Antibody Fv substitutions against a Geobacteraceae ThiamineS protein

The surface that this Fv covers on its target, a ThiamineS protein from Geobacteraceae, runs across strands rich in charged side chains, the neighboring loops and a small part of a helix. All structures and binding effects described here come from computation, and none has been measured.

Target sequence: MELDIALFAGLRCANPDLPCCGETGFRLEVPSGTTIRALRDMLGIDPAIPLLVMVNNHHEPEESVLRADDRVAMFPPIGGG

Starting Fv: VH: EVQLQQSGPELVQPGASVKISCKTSGYTYKYIIIHWVKQSHGKSLEWIGGIDNYFGVASYKQSFKDKATLTVDKSSSTAYMELNSLTSEDSAVYYCATRGFYYWGQGTLVTVSA VL: DILLTQSPAILSVSPGERVSFSCRASQSVKDKLHWFQQRINGSPRLLIEYANELASGIPSRFSGSGSGTDFTLTINSVESEDIADYYCQQRRGDIWTFGSGTKLEIK

In silico complex, binder last:
């Protein structure tokens, strides 16, 4: 299934195994049934970083299963880190 | 440059199985998805399914779920499609293609003859 | 499954003419509609992705338009090398489909 992904405020696709590595806005094909947590892990974003994840402009928990054509936006925490 | 090299043509009997290979090369990254497409009579294209070589997860068009089995071998960068219980309706050219269908293999002709 | 209907089945044109190919979806595919060329004895070749984005290495005489259910591929000045079958493909959702194709012939 295809997803539209946008990473904000210095976040980038950090997995060199992926075609998106280094990019902040991209389309990505993932297996059906991929969760938000699995997507984070694929993108190589440090699991210690708390993220706000919006799916189609709605906040979703990490266990949520993504659907084809979902627009996924990821934001780092606001403020001093 | 990305290239997909498919195995050669197959002439098989009804009821048999055939396994087609698709070897990939030229990628700068490791997450590779291979899609399979059937073309009957040189006219129509049908998406069969796709598989990734990272998680090994396959997805199928419903009409092909009992006909085709997709697998990958990461160590050889090769994707496979096995077609079972062959009939004359399975005679076609079969293509492999990358994500986004940017690159295609040369096609594999499968002929099922009595 | 989303049915893609291509019309006409055959287009016959003279070199240098403008030609348009139609693809109609049975339900909205938004912009997830792609176009392919297949020359005789060749593999399919991506021309246009996401309705109107020209694929890398494709000549600028090719263009795409439309959204939702009605899509058009246009060649603004047909060349002899454009003799081929043309297919649309939708990739909305989990199950992807191709159209029936349109054959381009030169008079």

Binder residues carry HC (heavy chain) or LC (light chain), and residues without a prefix belong to the target. Numbering is sequential along each chain. At the start, the HC lies over the D17–P19 loop, E29, P31 and M42, while the LC meets E2, D4, R27 and D69. Each candidate is made from the running best and compared with it.

Candidate 1. HC Y29F/V57N ranks better than the starting design. In CDR-H1, HC Y29 rested on L18 and P19, whereas the phenylalanine has no steady partner. In CDR-H2, HC V57 lay against P31, and the asparagine only grazes S32. HC K30 and HC Y31 lose their backbone hydrogen bonds to D17, but HC I33 gains contact with V30 and P31, and HC Y31 hydrogen-bonds to D41. The benefit may come from this reseating of the HC, though neither substitution can be credited alone. Both are carried forward.

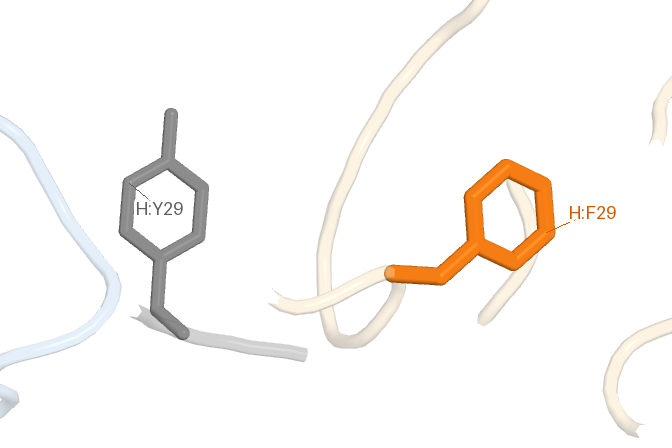
HC Y29F, with the old binder laid onto the new pose and no target residue near enough to draw; close-ups show old side chains in gray, new ones in orange and target residues in blue. Here and below, any dashes link polar atoms that lie close in one sampled model; the description keeps to bonds found in a majority of the models.

Candidate 2. With HC F55W/R99H, predicted binding is far weaker. HC F55 in CDR-H2 covered P31, and HC R99 in CDR-H3 lay along P19. The candidate cannot be placed on the target with confidence, so its contacts are unknown. Tryptophan may be too bulky, or histidine too short to stand in for arginine. Neither is kept.

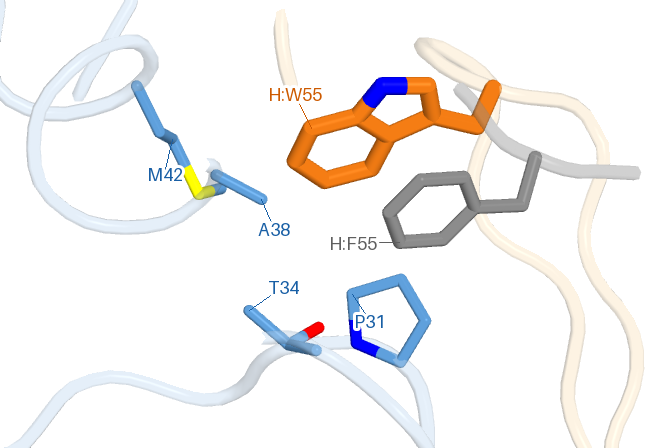
HC F55W with target P31, T34, A38 and M42.

Candidate 3. LC G93P, in CDR-L3, is predicted to be severely damaging. The glycine backbone formed a hydrogen bond with D69, and proline holds no lasting contact. Proline lacks an amide hydrogen and restricts backbone angles, either of which could explain the missing bond. LC K32 also ends up near the like-charged R27. The glycine stays.

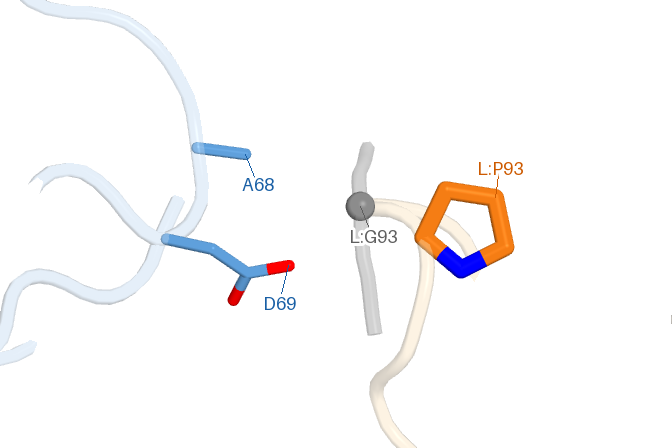
LC G93P with target A68 and D69.

Candidate 4. HC Y54H/G100Q ranks worse. In CDR-H3, HC G100 only brushed E29, and the glutamine now lies against it. At HC 54 in CDR-H2, neither tyrosine nor histidine engages the target steadily in this comparison. These contacts do not explain the decline, and the pair is dropped.

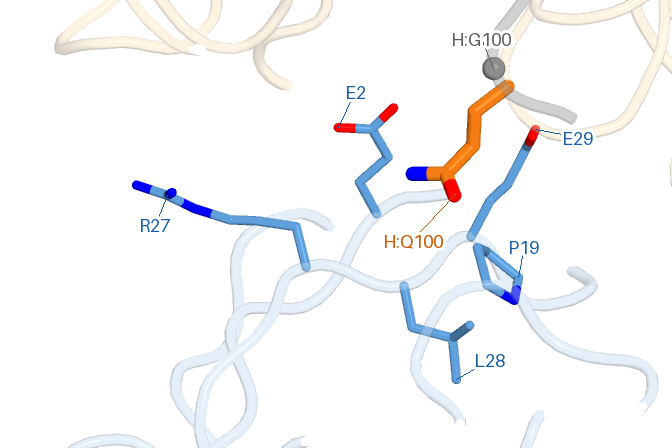
HC G100Q with target E2, P19, R27, L28 and E29.

Candidate 5. HC G100Q/Y102K is computed to be favorable. The glutamine again reaches E29, which glycine scarcely met, and here it also hydrogen-bonds to E2. A neutral amide suits these acidic neighbors because it can donate hydrogen bonds without adding negative charge. HC 102, also in CDR-H3, has no stable target contact as tyrosine or lysine. HC Y31 gives up D41 and settles on D17 and L18. Since candidate 4 shares the glutamine, the opposite outcomes suggest a cost from HC Y54H, a benefit from HC Y102K, or both. This candidate becomes the running best.

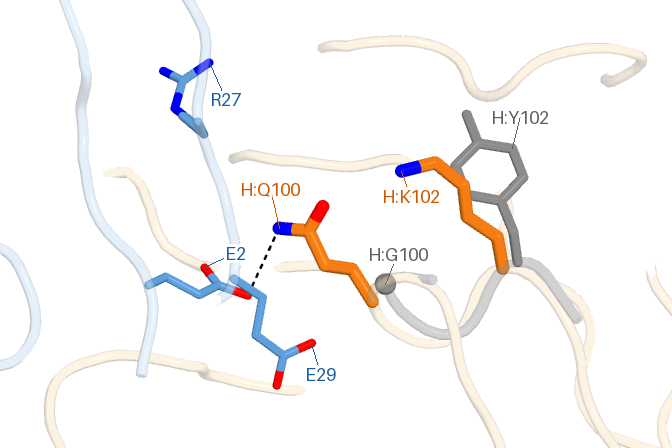
HC G100Q/Y102K with target E2, R27 and E29.

Candidate 6. For HC F55Y/LC R91E, predicted binding is much weaker. Tyrosine at HC 55 covers P31 as phenylalanine did. In CDR-L3, LC R91 lay against E2 and formed a salt bridge with it, whereas glutamate puts a negative charge beside that acid. HC R99 and LC K32 pair with E2 instead, and LC K32 loses D4. The charge reversal is the likelier cause, although it is not tested alone. The running best is unchanged.

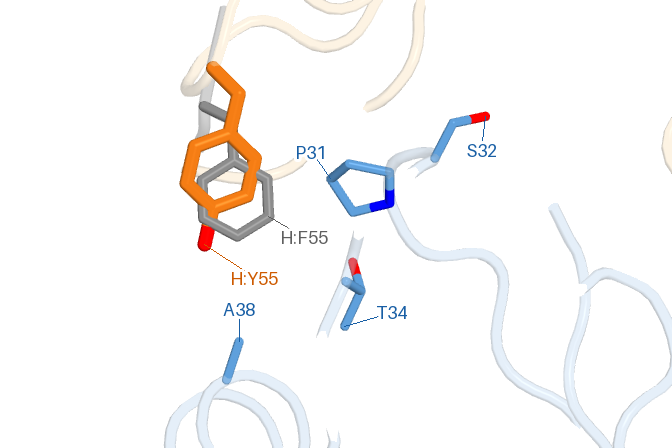
HC F55Y with target P31, S32, T34 and A38.

Candidate 7. LC Y50W/R91G also ranks far worse. LC Y50 in CDR-L2 hydrogen-bonded to E2 and lay against R27; tryptophan touches both but lacks the hydrogen bond. Glycine at LC 91 removes the salt bridge to E2, and the link from LC K32 to D4 goes too. Taken with candidate 6, this suggests that E2 needs its positive partner, since removing the charge and reversing it both accompany large losses. Both substitutions are discarded.

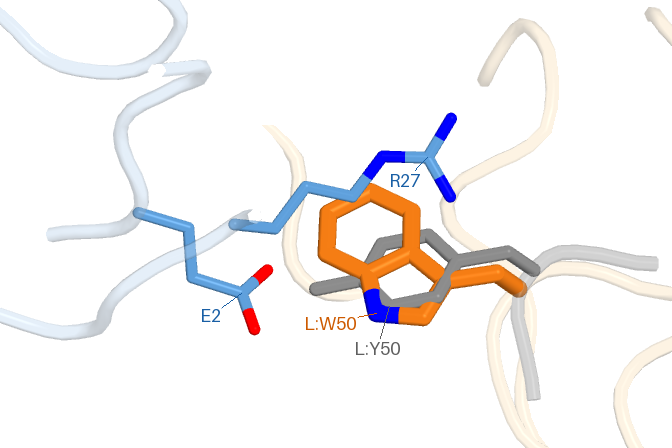
LC Y50W with target E2 and R27.

Candidate 8. HC Y54W/LC Y50K is computed to be unfavorable. In the running best, HC Y54 now sits on P31 and M42, and tryptophan keeps those partners. Lysine at LC 50 loses the tyrosine's hydrogen bond to E2 and hardly reaches R27. LC K32 lets go of D69 and lies close to R27. A second lysine near this arginine is plausibly a poor replacement for a ring that can lie against it. Neither change is retained.

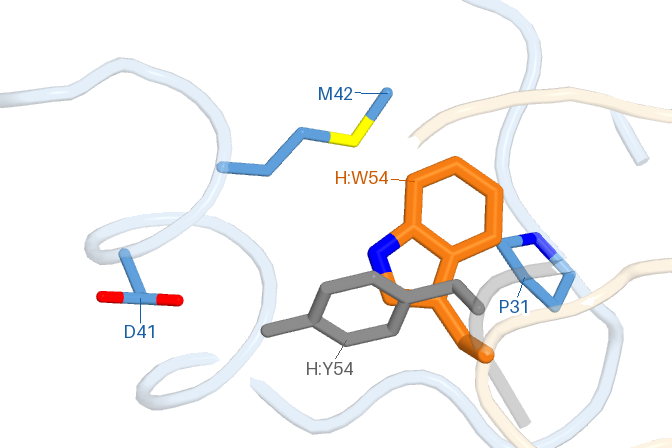
HC Y54W with target P31, D41 and M42.

Candidate 9. HC I32A, in CDR-H1, is predicted to be advantageous. Neither isoleucine nor alanine makes steady contact with the target, so the contacts offer no explanation. The position lies between HC Y31 and HC I33, which both touch the target, and a smaller side chain might help the loop present them. The substitution joins the running best.

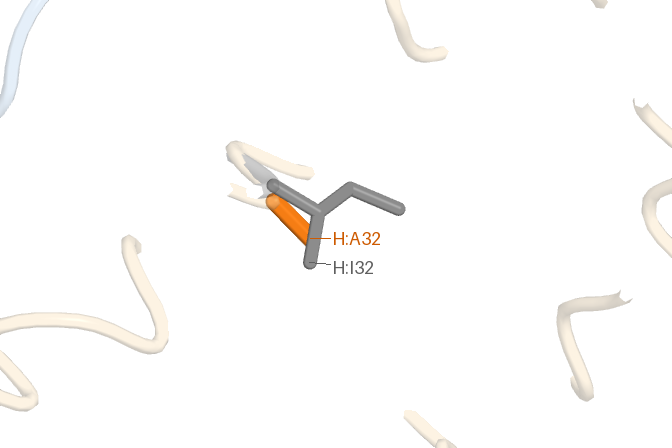
HC I32A, with no target residue close enough to be drawn.

Candidate 10. HC T28V leaves predicted binding about the same. This CDR-H1 threonine touches D17 and hydrogen-bonds to it. Valine has a similar shape but no hydroxyl, so it keeps only the touch. Elsewhere, HC F55 gains M42 and HC I33 loses P31. The hydrogen bond appears dispensable, perhaps because water can satisfy D17 instead. With no gain, threonine remains.

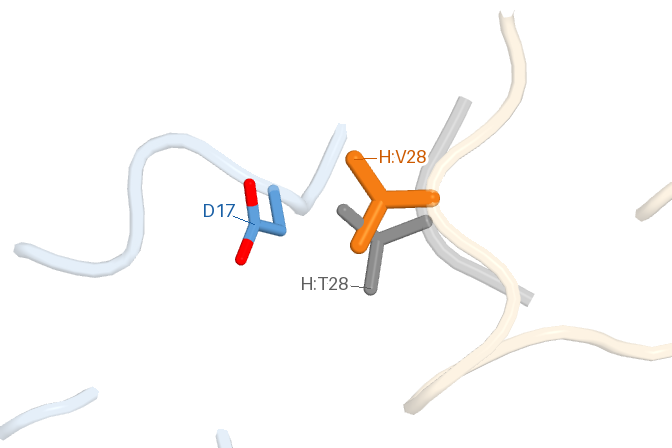
HC T28V with target D17.

Candidate 11. HC F55M is predicted to be tolerated, with little change in rank. Phenylalanine covered P31 and T34, and methionine covers these and G33, while HC I33 slips off P31. A flexible nonpolar chain seems to serve about as well as a ring on this loop. It is not carried forward.

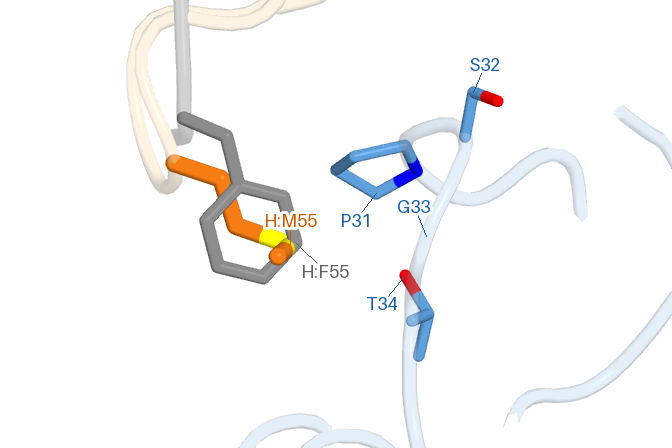
HC F55M with target P31, S32, G33 and T34.

Candidate 12. Predicted binding is weaker with HC Q100W/LC Y50W. HC Q100 touched E29, and tryptophan spreads over R27, L28 and E29. Tryptophan at LC 50 stays on R27 but again lacks the hydrogen bond to E2, and LC K32 switches from D4 to E2. The wider coverage evidently does not offset the disturbance to the polar contacts. The decline is smaller than in candidate 7, which shares LC Y50W, consistent with a cost there from losing LC R91. The pair is set aside.

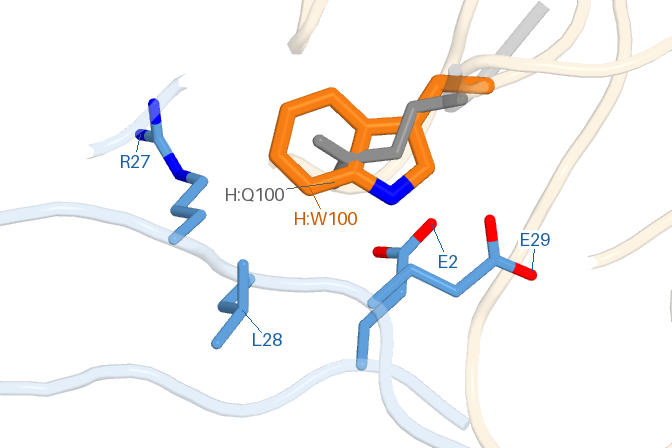
HC Q100W with target E2, R27, L28 and E29.

Candidate 13. HC Y54F/LC D94M ranks worse. HC Y54 rested on M42, and phenylalanine reaches both M42 and P31. In CDR-L3, LC D94 only skimmed M1 and A68, while methionine sits against A68. HC F55 loses T34. Both new side chains add nonpolar contact, so the contacts give no clear reason for the result. The running best stands.

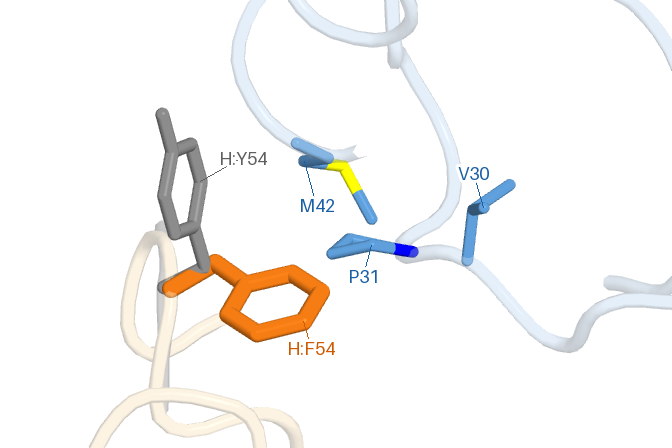
HC Y54F with target V30, P31 and M42.

Candidate 14. HC I33S/D52V is computed to be highly unfavorable. HC I33 in CDR-H1 spanned E29, V30 and P31, and HC D52 in CDR-H2 adjoined P31. No reliable placement emerges for the new pair. Serine would remove much of the nonpolar surface facing this stretch, and valine might disturb CDR-H2, but their shares cannot be separated. Both original residues stay.

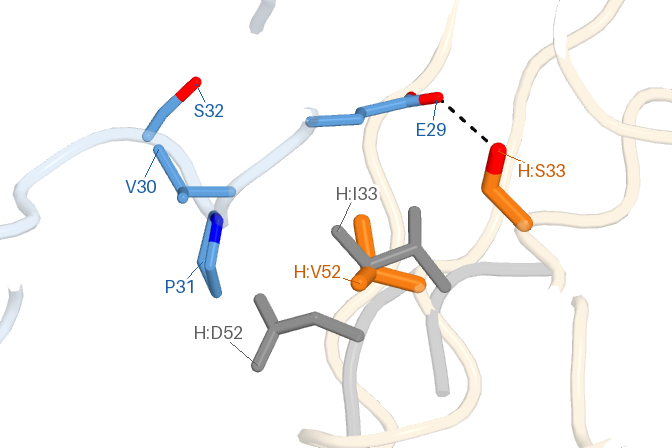
HC I33S/D52V with target E29, V30, P31 and S32.

Candidate 15. HC Y54Q/LC K32R ranks about level with the running best. Glutamine keeps the tyrosine's contact with M42. In CDR-L1, arginine preserves the lysine's salt bridges to D4 and D69 but comes near the positive R27. HC Y31 loses N15, and HC F55 loses T34. Both positions seem to accept these alternatives, unless opposing effects cancel. Neither is adopted.

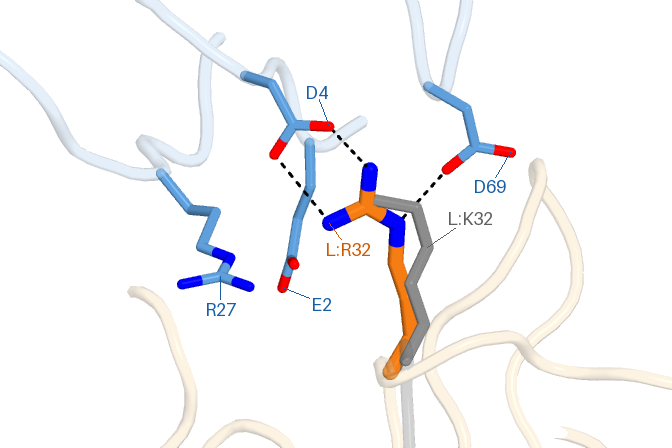
LC K32R with target E2, D4, R27 and D69.

The overall best is candidate 9, which carries HC Y29F/I32A/V57N/G100Q/Y102K and the original LC. It ranks far better than the start, and its interface is modelled with confidence. Of the substituted residues, only HC Q100 keeps a steady target contact, with E29, so much of the gain may be indirect.

Final Fv: VH: EVQLQQSGPELVQPGASVKISCKTSGYTFKYAIIHWVKQSHGKSLEWIGGIDNYFGNASYKQSFKDKATLTVDKSSSTAYMELNSLTSEDSAVYYCATRQFKYWGQGTLVTVSA VL: DILLTQSPAILSVSPGERVSFSCRASQSVKDKLHWFQQRINGSPRLLIEYANELASGIPSRFSGSGSGTDFTLTINSVESEDIADYYCQQRRGDIWTFGSGTKLEIK

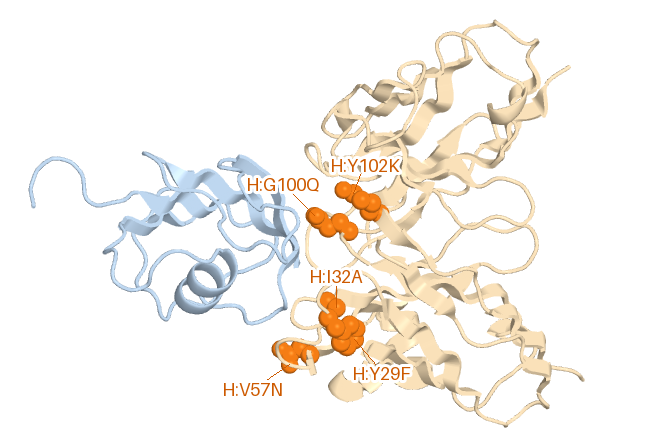
The whole final complex, with the target in pale blue, the binder in pale orange and side chains that differ from the start as orange spheres.

On the charged part of this target, the predictions favor matched polar partners: arginine at LC 91 and tyrosine at LC 50 for E2, a basic residue at LC 32 for D4 and D69, and glycine at LC 93 for the backbone bond to D69. The best model also pairs R27 with the acidic LC D31 and LC E53, and E29 with HC H35 and HC Q100.

Across V30, P31 and T34, the predictions favor moderately sized nonpolar side chains, with isoleucine at HC 33 and phenylalanine or methionine at HC 55. HC Y31 and HC R99 hold the N15–P19 loop, where threonine or valine will do at HC 28, and alanine is preferred to isoleucine at HC 32. The predictions argue most directly against proline at LC 93. From paired substitutions, they also caution against losing the positive charge at LC 91, replacing LC Y50, shrinking HC I33, and introducing tryptophan to enlarge the contact area.